Researcher: The target is a lysozyme inhibitor LprI-like N-terminal domain-containing protein from Gammaproteobacteria.

Target sequence: MAPRALLLFTIFVSISVNAEEASGIDCTKAFSTPDVEQCIAIELDKTETSLNQAYQGLVKQLTQADTAQDNYTEYRKKLLIAQRAWIKFREADCDTQYAMHKSGTIRNSIYLSCKKERAEQRIKELNNYAPY

Starting minibinder: SEAELLSFVMDAVVRSVRAAYFGVEVERGDDEAVFEIEGLRVRVAVRKIGDGLQFRISGFEEDELWELEQLVRIFTPGVYAALVEWRERLRRQ

A model of the two together, with the target as the first chain:
């Protein structure tokens, strides 16, 4: 009883009501370490959105009634398992790159770039899963 | 009002989640929503704390943190856009 109550996973995310404070960073001219990190984070967010679109597009293709020949329910389950394994791989890989860059000035940028590049490659892989 | 702000923000959360996930089912309250995504039942609730909003997200197991991260990433831009729009409405009053 109590162990399951203690396993209730709850995350708090805080967002300022005055969220227009982004000063319109020109990412073609980003210079400071915080500005470069913010620009990479912006590109990562765009890439993560595209990643989810590619994944959900494949889920949609695999959302069909099972037939004697095709167990689409099982295909969707296998895809989810593959995606979760890939996420764990990316997390570990990018954590390794972060840890190996002991300088605090660029290590966040390396981490964010790693996640973005892995996501770009995964999008290509997911698009190649599409059945013909 | 605060209740109107929270409902306005939650509308943006729901729209963002519906746009990003295929076939999501939503149970909507005023300041919370429950989503069913690929067999997971996830609750998102929002409250105002000082000059900020706090989201409480539950229904994930510890080994489902990537799903949580994706969910937060998906709705966060919509929340920022909603807050900008809300402030513009207040300025016109």
């Amino acid at each position: 009883m109590a162990p399951r109550a203690l396993l209730l996973f709850t995350i708090f995310v805080s967002i300022s009501v005055n969220a227009e404070e982004a000063s319109g960073i020109d990412c073609t001219k980003a210079f400071s370490t915080p500005d470069v990190e913010q620009c990479i984070a912006i590109e990562l967010d765009k890439t993560e959105t595209s990643l989810n679109q590619a994944y959900q597009g494949l889920v949609k293709q695999l959302t069909q009634a099972d037939t004697a020949q095709d167990n689409y329910t099982e295909y969707r389950k296998k895809l989810l398992i593959a995606q979760r394994a890939w996420i764990k791989f990316r997390e570990a890989d990018c954590d390794t790159q972060y840890a190996m860059h002991k300088s605090g000035t660029i290590r966040n940028s390396i981490y964010l770039s790693c996640k973005k590049e892995r996501a770009e490659q995964r999008i290509k892989e997911l698009n190649n899963y599409a059945p013909y | 009002s605060e209740a109107e702000l929270l409902s306005f923000v939650m509308d943006a959360v729901v729209r963002s989640v519906r746009a990003a996930y295929f076939g999501v089912e939503v149970e909507r309250g005023d300041d919370e929503a429950v989503f069913e995504i690929e067999g997971l039942r996830v609750r998102v609730a929002v409250r105002k704390i000082g000059d900020g909003l706090q989201f409480r997200i539950s229904g994930f197991e510890e080994d489902e943190l990537w799903e949580l991260e994706q969910l937060v990433r998906i709705f966060t831009p919509g929340v920022y856009a909603a807050l900008v729009e809300w402030r513009e409405r207040l300025r016109r009053q």

Modeller: Every effect comes from assessing a predicted complex, so structures and outcomes alike are computed, not measured.

Researcher: What does L65F do in the binder's second helix?

Modeller: It underperforms the start in silico. Leu65 rests against target Phe9, and the mutant cannot be placed reliably, perhaps because the ring is too bulky. The start remains the running best.

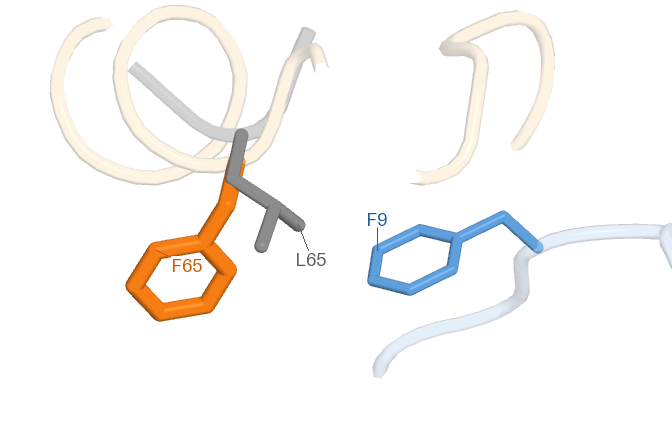
L65F overlaid on the earlier pose near target Phe9, with the old side chain gray, the new one orange and target residues blue. These views use one predicted model apiece and draw its polar contacts as dashes; the text goes by what most predictions agree on, which may be fewer bonds.

Researcher: And I37H, in the second strand?

Modeller: This mutant is far more likely to bind, by the model, and becomes the running best. Ile37 has no steady contact and His37 only grazes target Gln56 and Val59, so the benefit may be indirect. Binder Tyr21 gains a hydrogen bond to target Asn52, Glu38 a salt bridge to target Arg76, and Ser58 contact with target Thr10. Binder Leu65 and Leu68 leave target Phe9, and Phe55 loses its packing against target Val13.

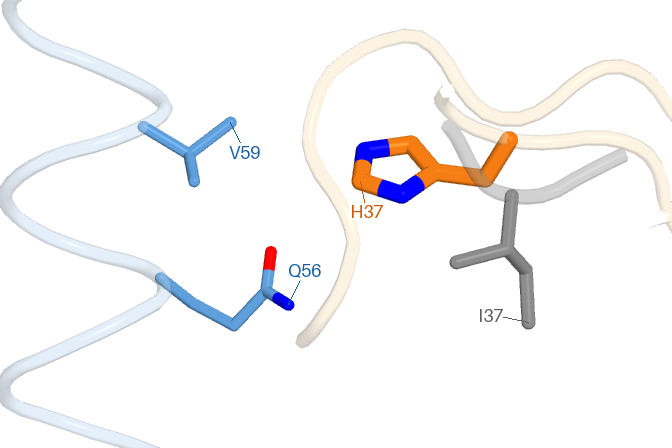
I37H with target Gln56 and Val59.

Researcher: With His37 kept, what about E64W in the second helix?

Modeller: It underperforms badly in silico. Glu64 forms a salt bridge with target Arg84, which a bulky, neutral indole cannot replace. That may be why no dependable binding mode emerges.

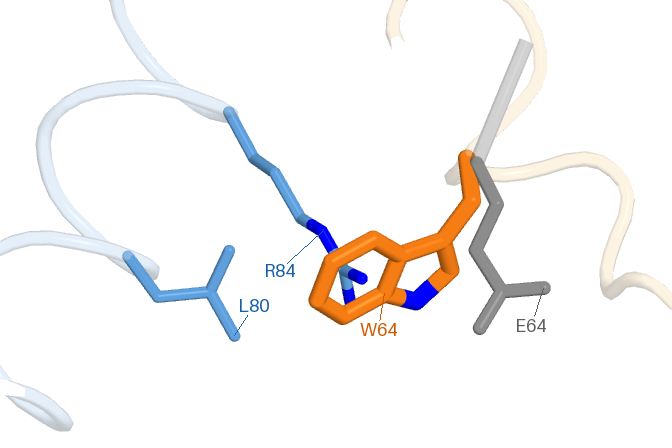
E64W on the earlier pose, with target Leu80 and Arg84.

Researcher: Q70Y, along the same helix?

Modeller: By the model, binding is far less likely. Gln70 hydrogen-bonds to target Glu48 and lies against target Asn52. The mutant's placement is uncertain, suggesting that a rigid ring cannot match the flexible amide's fit.

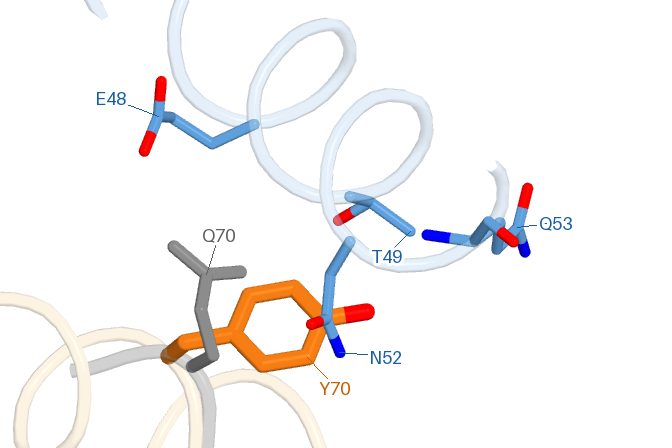
Q70Y on the earlier pose, with target Glu48, Thr49, Asn52 and Gln53.

Researcher: How does L53K fare, in the fourth strand?

Modeller: It heavily underperforms in silico. Leu53 pairs its backbone with target Ile15 and touches target Val17. Lysine could keep that backbone bond, so the unresolved complex more plausibly reflects a charge among hydrophobic neighbours.

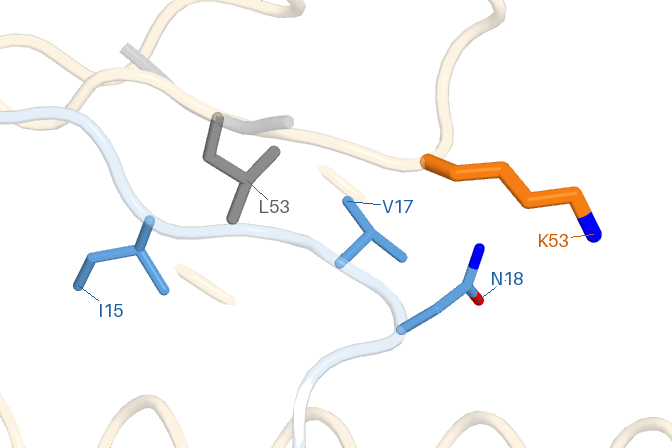
L53K on the earlier pose, with target Ile15, Val17 and Asn18.

Researcher: What about E38I in a loop, with Q54N in the fourth strand?

Modeller: The pair is far less likely to bind, by the model, and has no trustworthy pose. Glu38 contacts target Val59 and Arg76, while Gln54 leans on target Phe12. Losing the Arg76 salt bridge is a plausible cause, but neither substitution is isolated.

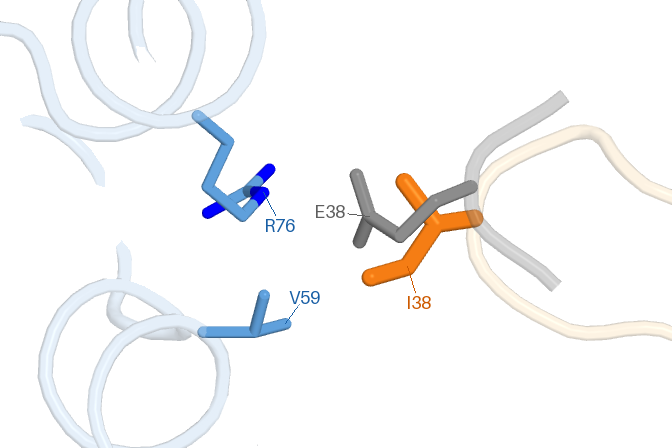
E38I with target Val59 and Arg76.

Researcher: L68V with L83V, both in the second helix?

Modeller: Together they outperform the running best in silico, and both carry forward. The smaller side chains keep the same hydrophobic partners, target Ile11 and Val17 respectively. Binder Arg87 gains contact with that valine, while binder Asp51 loses its backbone bond to it. The fit may shift subtly, but neither substitution can take sole credit.

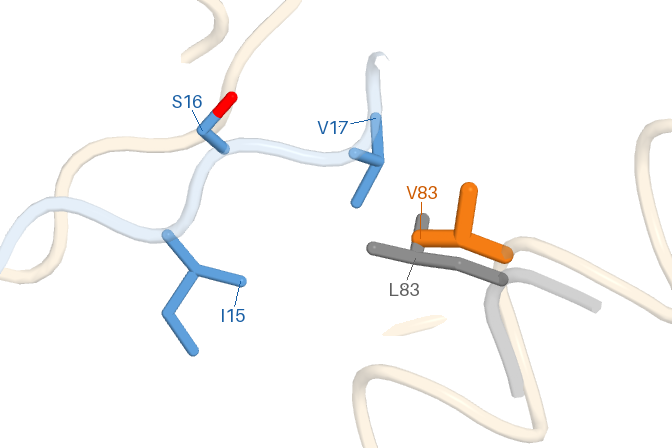
L83V with target Ile15, Ser16 and Val17.

Researcher: And I74T, on that helix?

Modeller: It makes binding more likely, by the model, and joins the running best. Both residues only brush target Asn52, while binder Glu61 loses contact with target Leu6, and Trp66 with target Asn52. These contacts don't explain the gain.

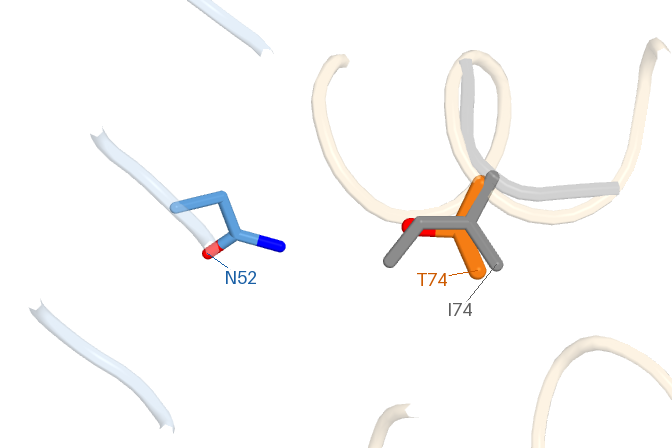
I74T with target Asn52.

Researcher: What does W66L do, earlier in the helix?

Modeller: In silico, it underperforms by a wide margin. Trp66 hydrogen-bonds to target Glu48 and nestles among target Leu51, Tyr55, Gln83 and Ile87. Leucine has less surface and no side-chain donor, which probably explains why the mutant finds no convincing position.

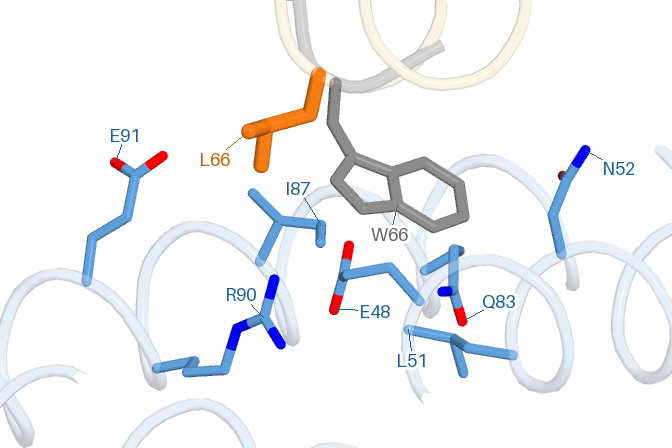
W66L on the earlier pose, with target residues including Glu48, Leu51, Gln83 and Ile87.

Researcher: G52E, in the fourth strand?

Modeller: It performs about the same in silico and is not kept. Gly52 skims target Ile15, Ser16 and Val17, whereas glutamate hydrogen-bonds to the Ser16 backbone. Binder Asp51 regains its bond to target Val17, but Arg87 loses contacts with target Val17 and Asn18, so the changes may cancel.

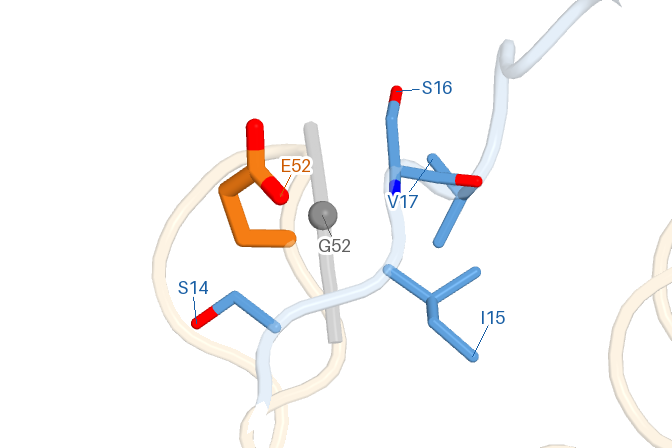
G52E with target Ser14 through Val17.

Researcher: How about E64D with W66F?

Modeller: This mutant is far less likely to bind, by the model, and its pose is unreliable. Aspartate shortens the reach toward target Arg84, and phenylalanine cannot donate a hydrogen bond to target Glu48. Either could be responsible; keeping charge and aromaticity is not enough.

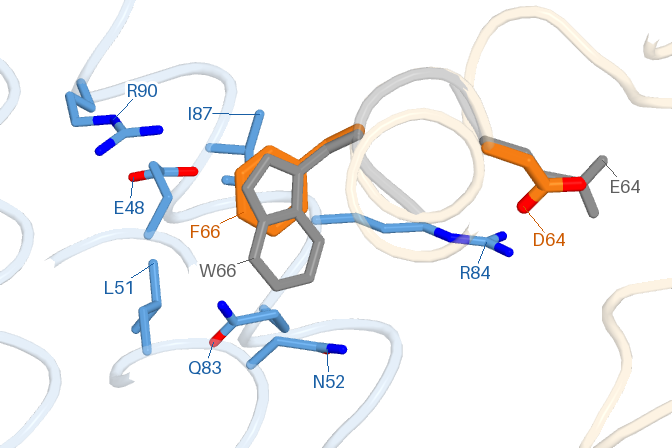
W66F and E64D on the earlier pose, with target residues including Glu48, Arg84 and Ile87.

Researcher: R18E in the first helix, with Y80R in the second?

Modeller: Binding is about as likely, by the model, so neither is kept. Position 18 has no steady contact either way. Arg80 retains the tyrosine's contact with target Ile15, presumably through its aliphatic stem, and reaches target Val17 as binder Arg87 loses its packing there.

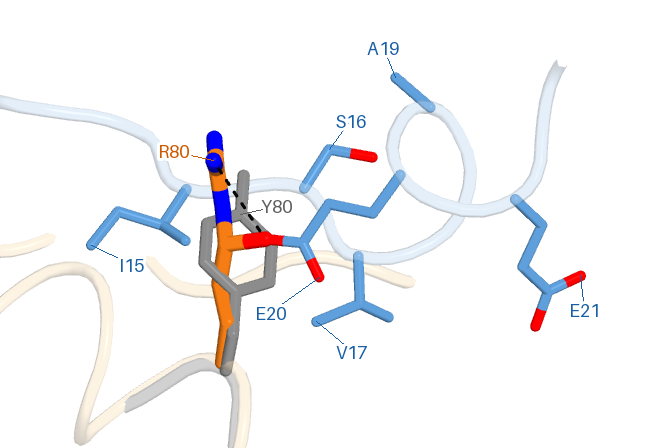
Y80R with target residues including Ile15, Val17, Glu20 and Glu21.

Researcher: And the loop substitution F22Y?

Modeller: It is roughly level in silico, and Phe22 stays. Both rings lie against target Lys60 and Thr63, so the hydroxyl appears to add little.

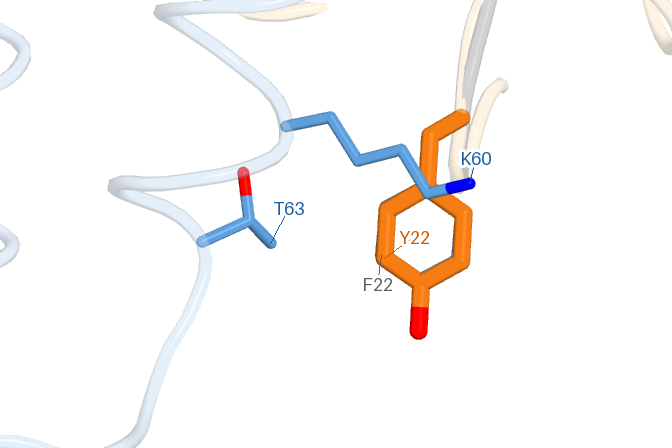
F22Y with target Lys60 and Thr63.

Researcher: A20I in the first helix, together with E38D?

Modeller: They sharply underperform in silico, leaving the complex poorly defined. Ala20 only grazes target Gln56, while Glu38 meets target Val59 and Arg76. Both mutants that replace Glu38 fare poorly, hinting that its charge and length matter, but each carries a second substitution.

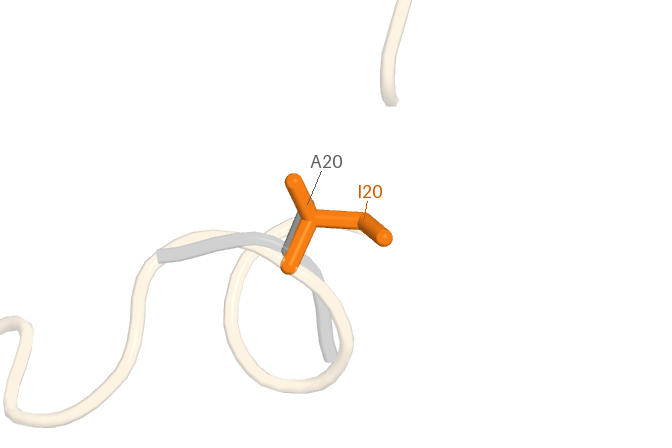
A20I on the earlier pose, with no target residue close enough to draw.

Researcher: What of G59D in the fourth strand, with V72I in the second helix?

Modeller: Little changes in silico, and neither is adopted. Asp59 preserves the backbone bond to target Phe9, which needs no particular side chain. Ile72 touches target Ile11 as well as Val13, and binder Glu61 regains target Leu6, without evident benefit.

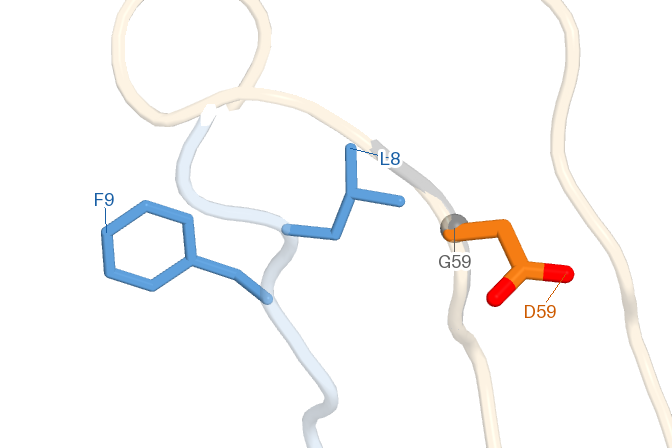
G59D with target Leu8 and Phe9.

Researcher: I57V and E62D, in that same strand and helix?

Modeller: By the model, this mutant is about as likely to bind as the running best, which stands. Val57 keeps the backbone bond and packing with target Ile11, and Asp62 still meets target Phe9. Both shorter side chains seem sufficient.

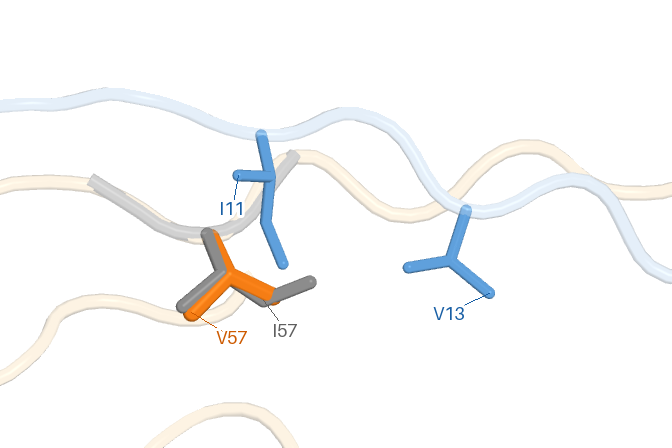
I57V with target Ile11 and Val13.

Researcher: What happens when G52E and Y80R are combined?

Modeller: They roughly match the running best in silico and are left out. Glu52 again bonds to the target Ser16 backbone, with the same trade between binder Asp51 and Arg87, while Arg80 only skims target Ile15. Contacts seem merely redistributed.

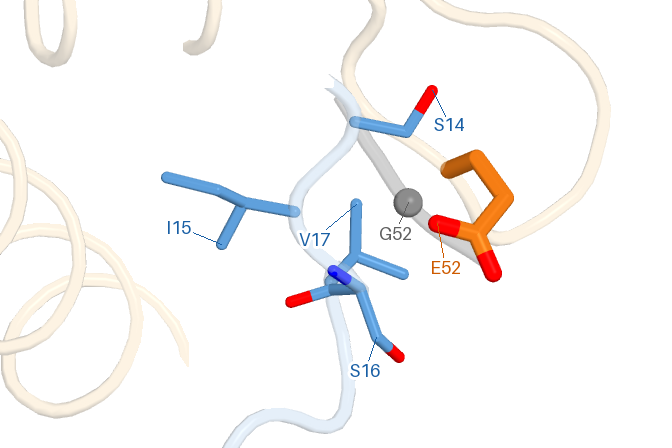
G52E in the double mutant, with target Ser14 through Val17.

Researcher: Q54S, in the fourth strand?

Modeller: It makes little difference in silico, so Gln54 stays. Serine trades glutamine's packing against target Phe12 for glancing contact with target Phe12, Val13 and Ser14, suggesting that this side chain contributes little.

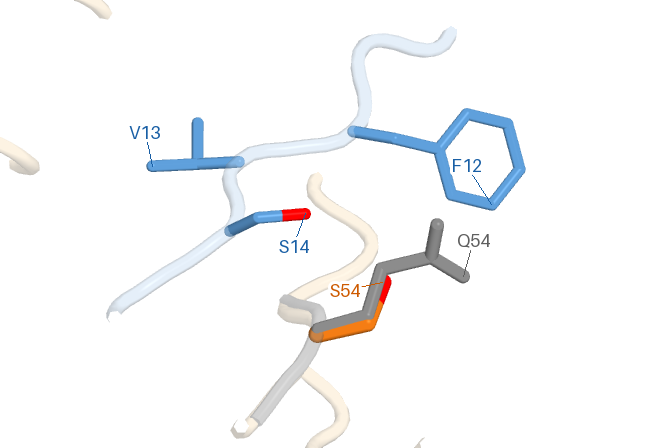
Q54S with target Phe12, Val13 and Ser14.

Researcher: And E67Y, in the second helix?

Modeller: Binding becomes far less likely, by the model. Glu67 forms a salt bridge with target Arg84, whereas tyrosine finds no steady partner. Binder Asp63 also loses its bridge to Arg84, Glu38 swaps target Arg76 for a hydrogen bond to target Tyr55, and Trp66 loses its bond to target Glu48. Glu67 may help position this whole polar network.

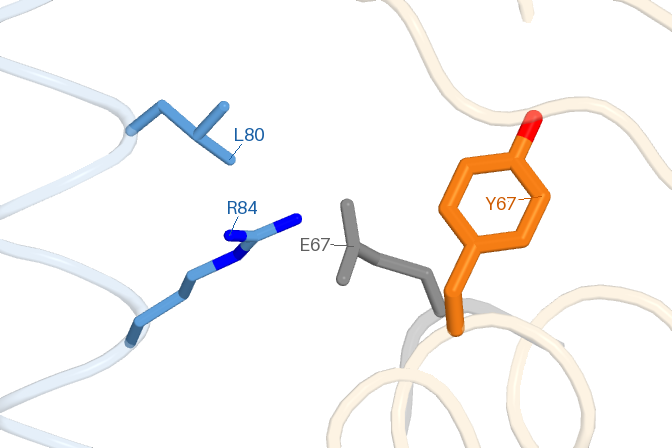
E67Y on the earlier pose, with target Leu80 and Arg84.

Researcher: Which design is best overall?

Modeller: The one carrying I37H, L68V, I74T and L83V, which far outperforms the start in silico.

Its sequence: SEAELLSFVMDAVVRSVRAAYFGVEVERGDDEAVFEHEGLRVRVAVRKIGDGLQFRISGFEEDELWEVEQLVRTFTPGVYAAVVEWRERLRRQ

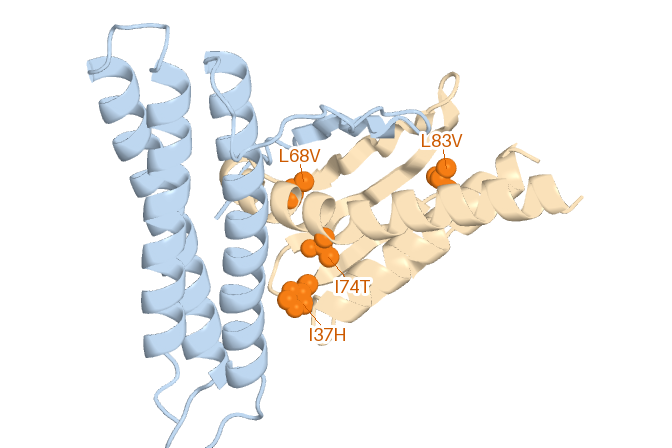
The final complex, with the target pale blue, the binder pale orange and side chains that differ from the start as orange spheres.

Researcher: What does this target want from a binder?

Modeller: The predictions favor two gripping surfaces. In one, the binder's fourth strand pairs with the target backbone from Phe9 to Ile15, supported by hydrophobic side chains at binder positions 53, 57, 68, 72 and 83. Modest size suffices at 57, 68 and 83, and positions 52, 54, 59 and 80 tolerate some variation.

Against the target's helices, the predictions favor tryptophan at binder position 66 and glutamine at 70, both bonding to target Glu48. They also favor glutamates at 64 and 67 for target Arg84, and probably at 38 for target Arg76. Binder His37 and Thr74 are preferred despite little direct contact. Avoid a charge like lysine's at 53, a smaller side chain at 66, and bulky aromatics at 64, 65, 67 or 70.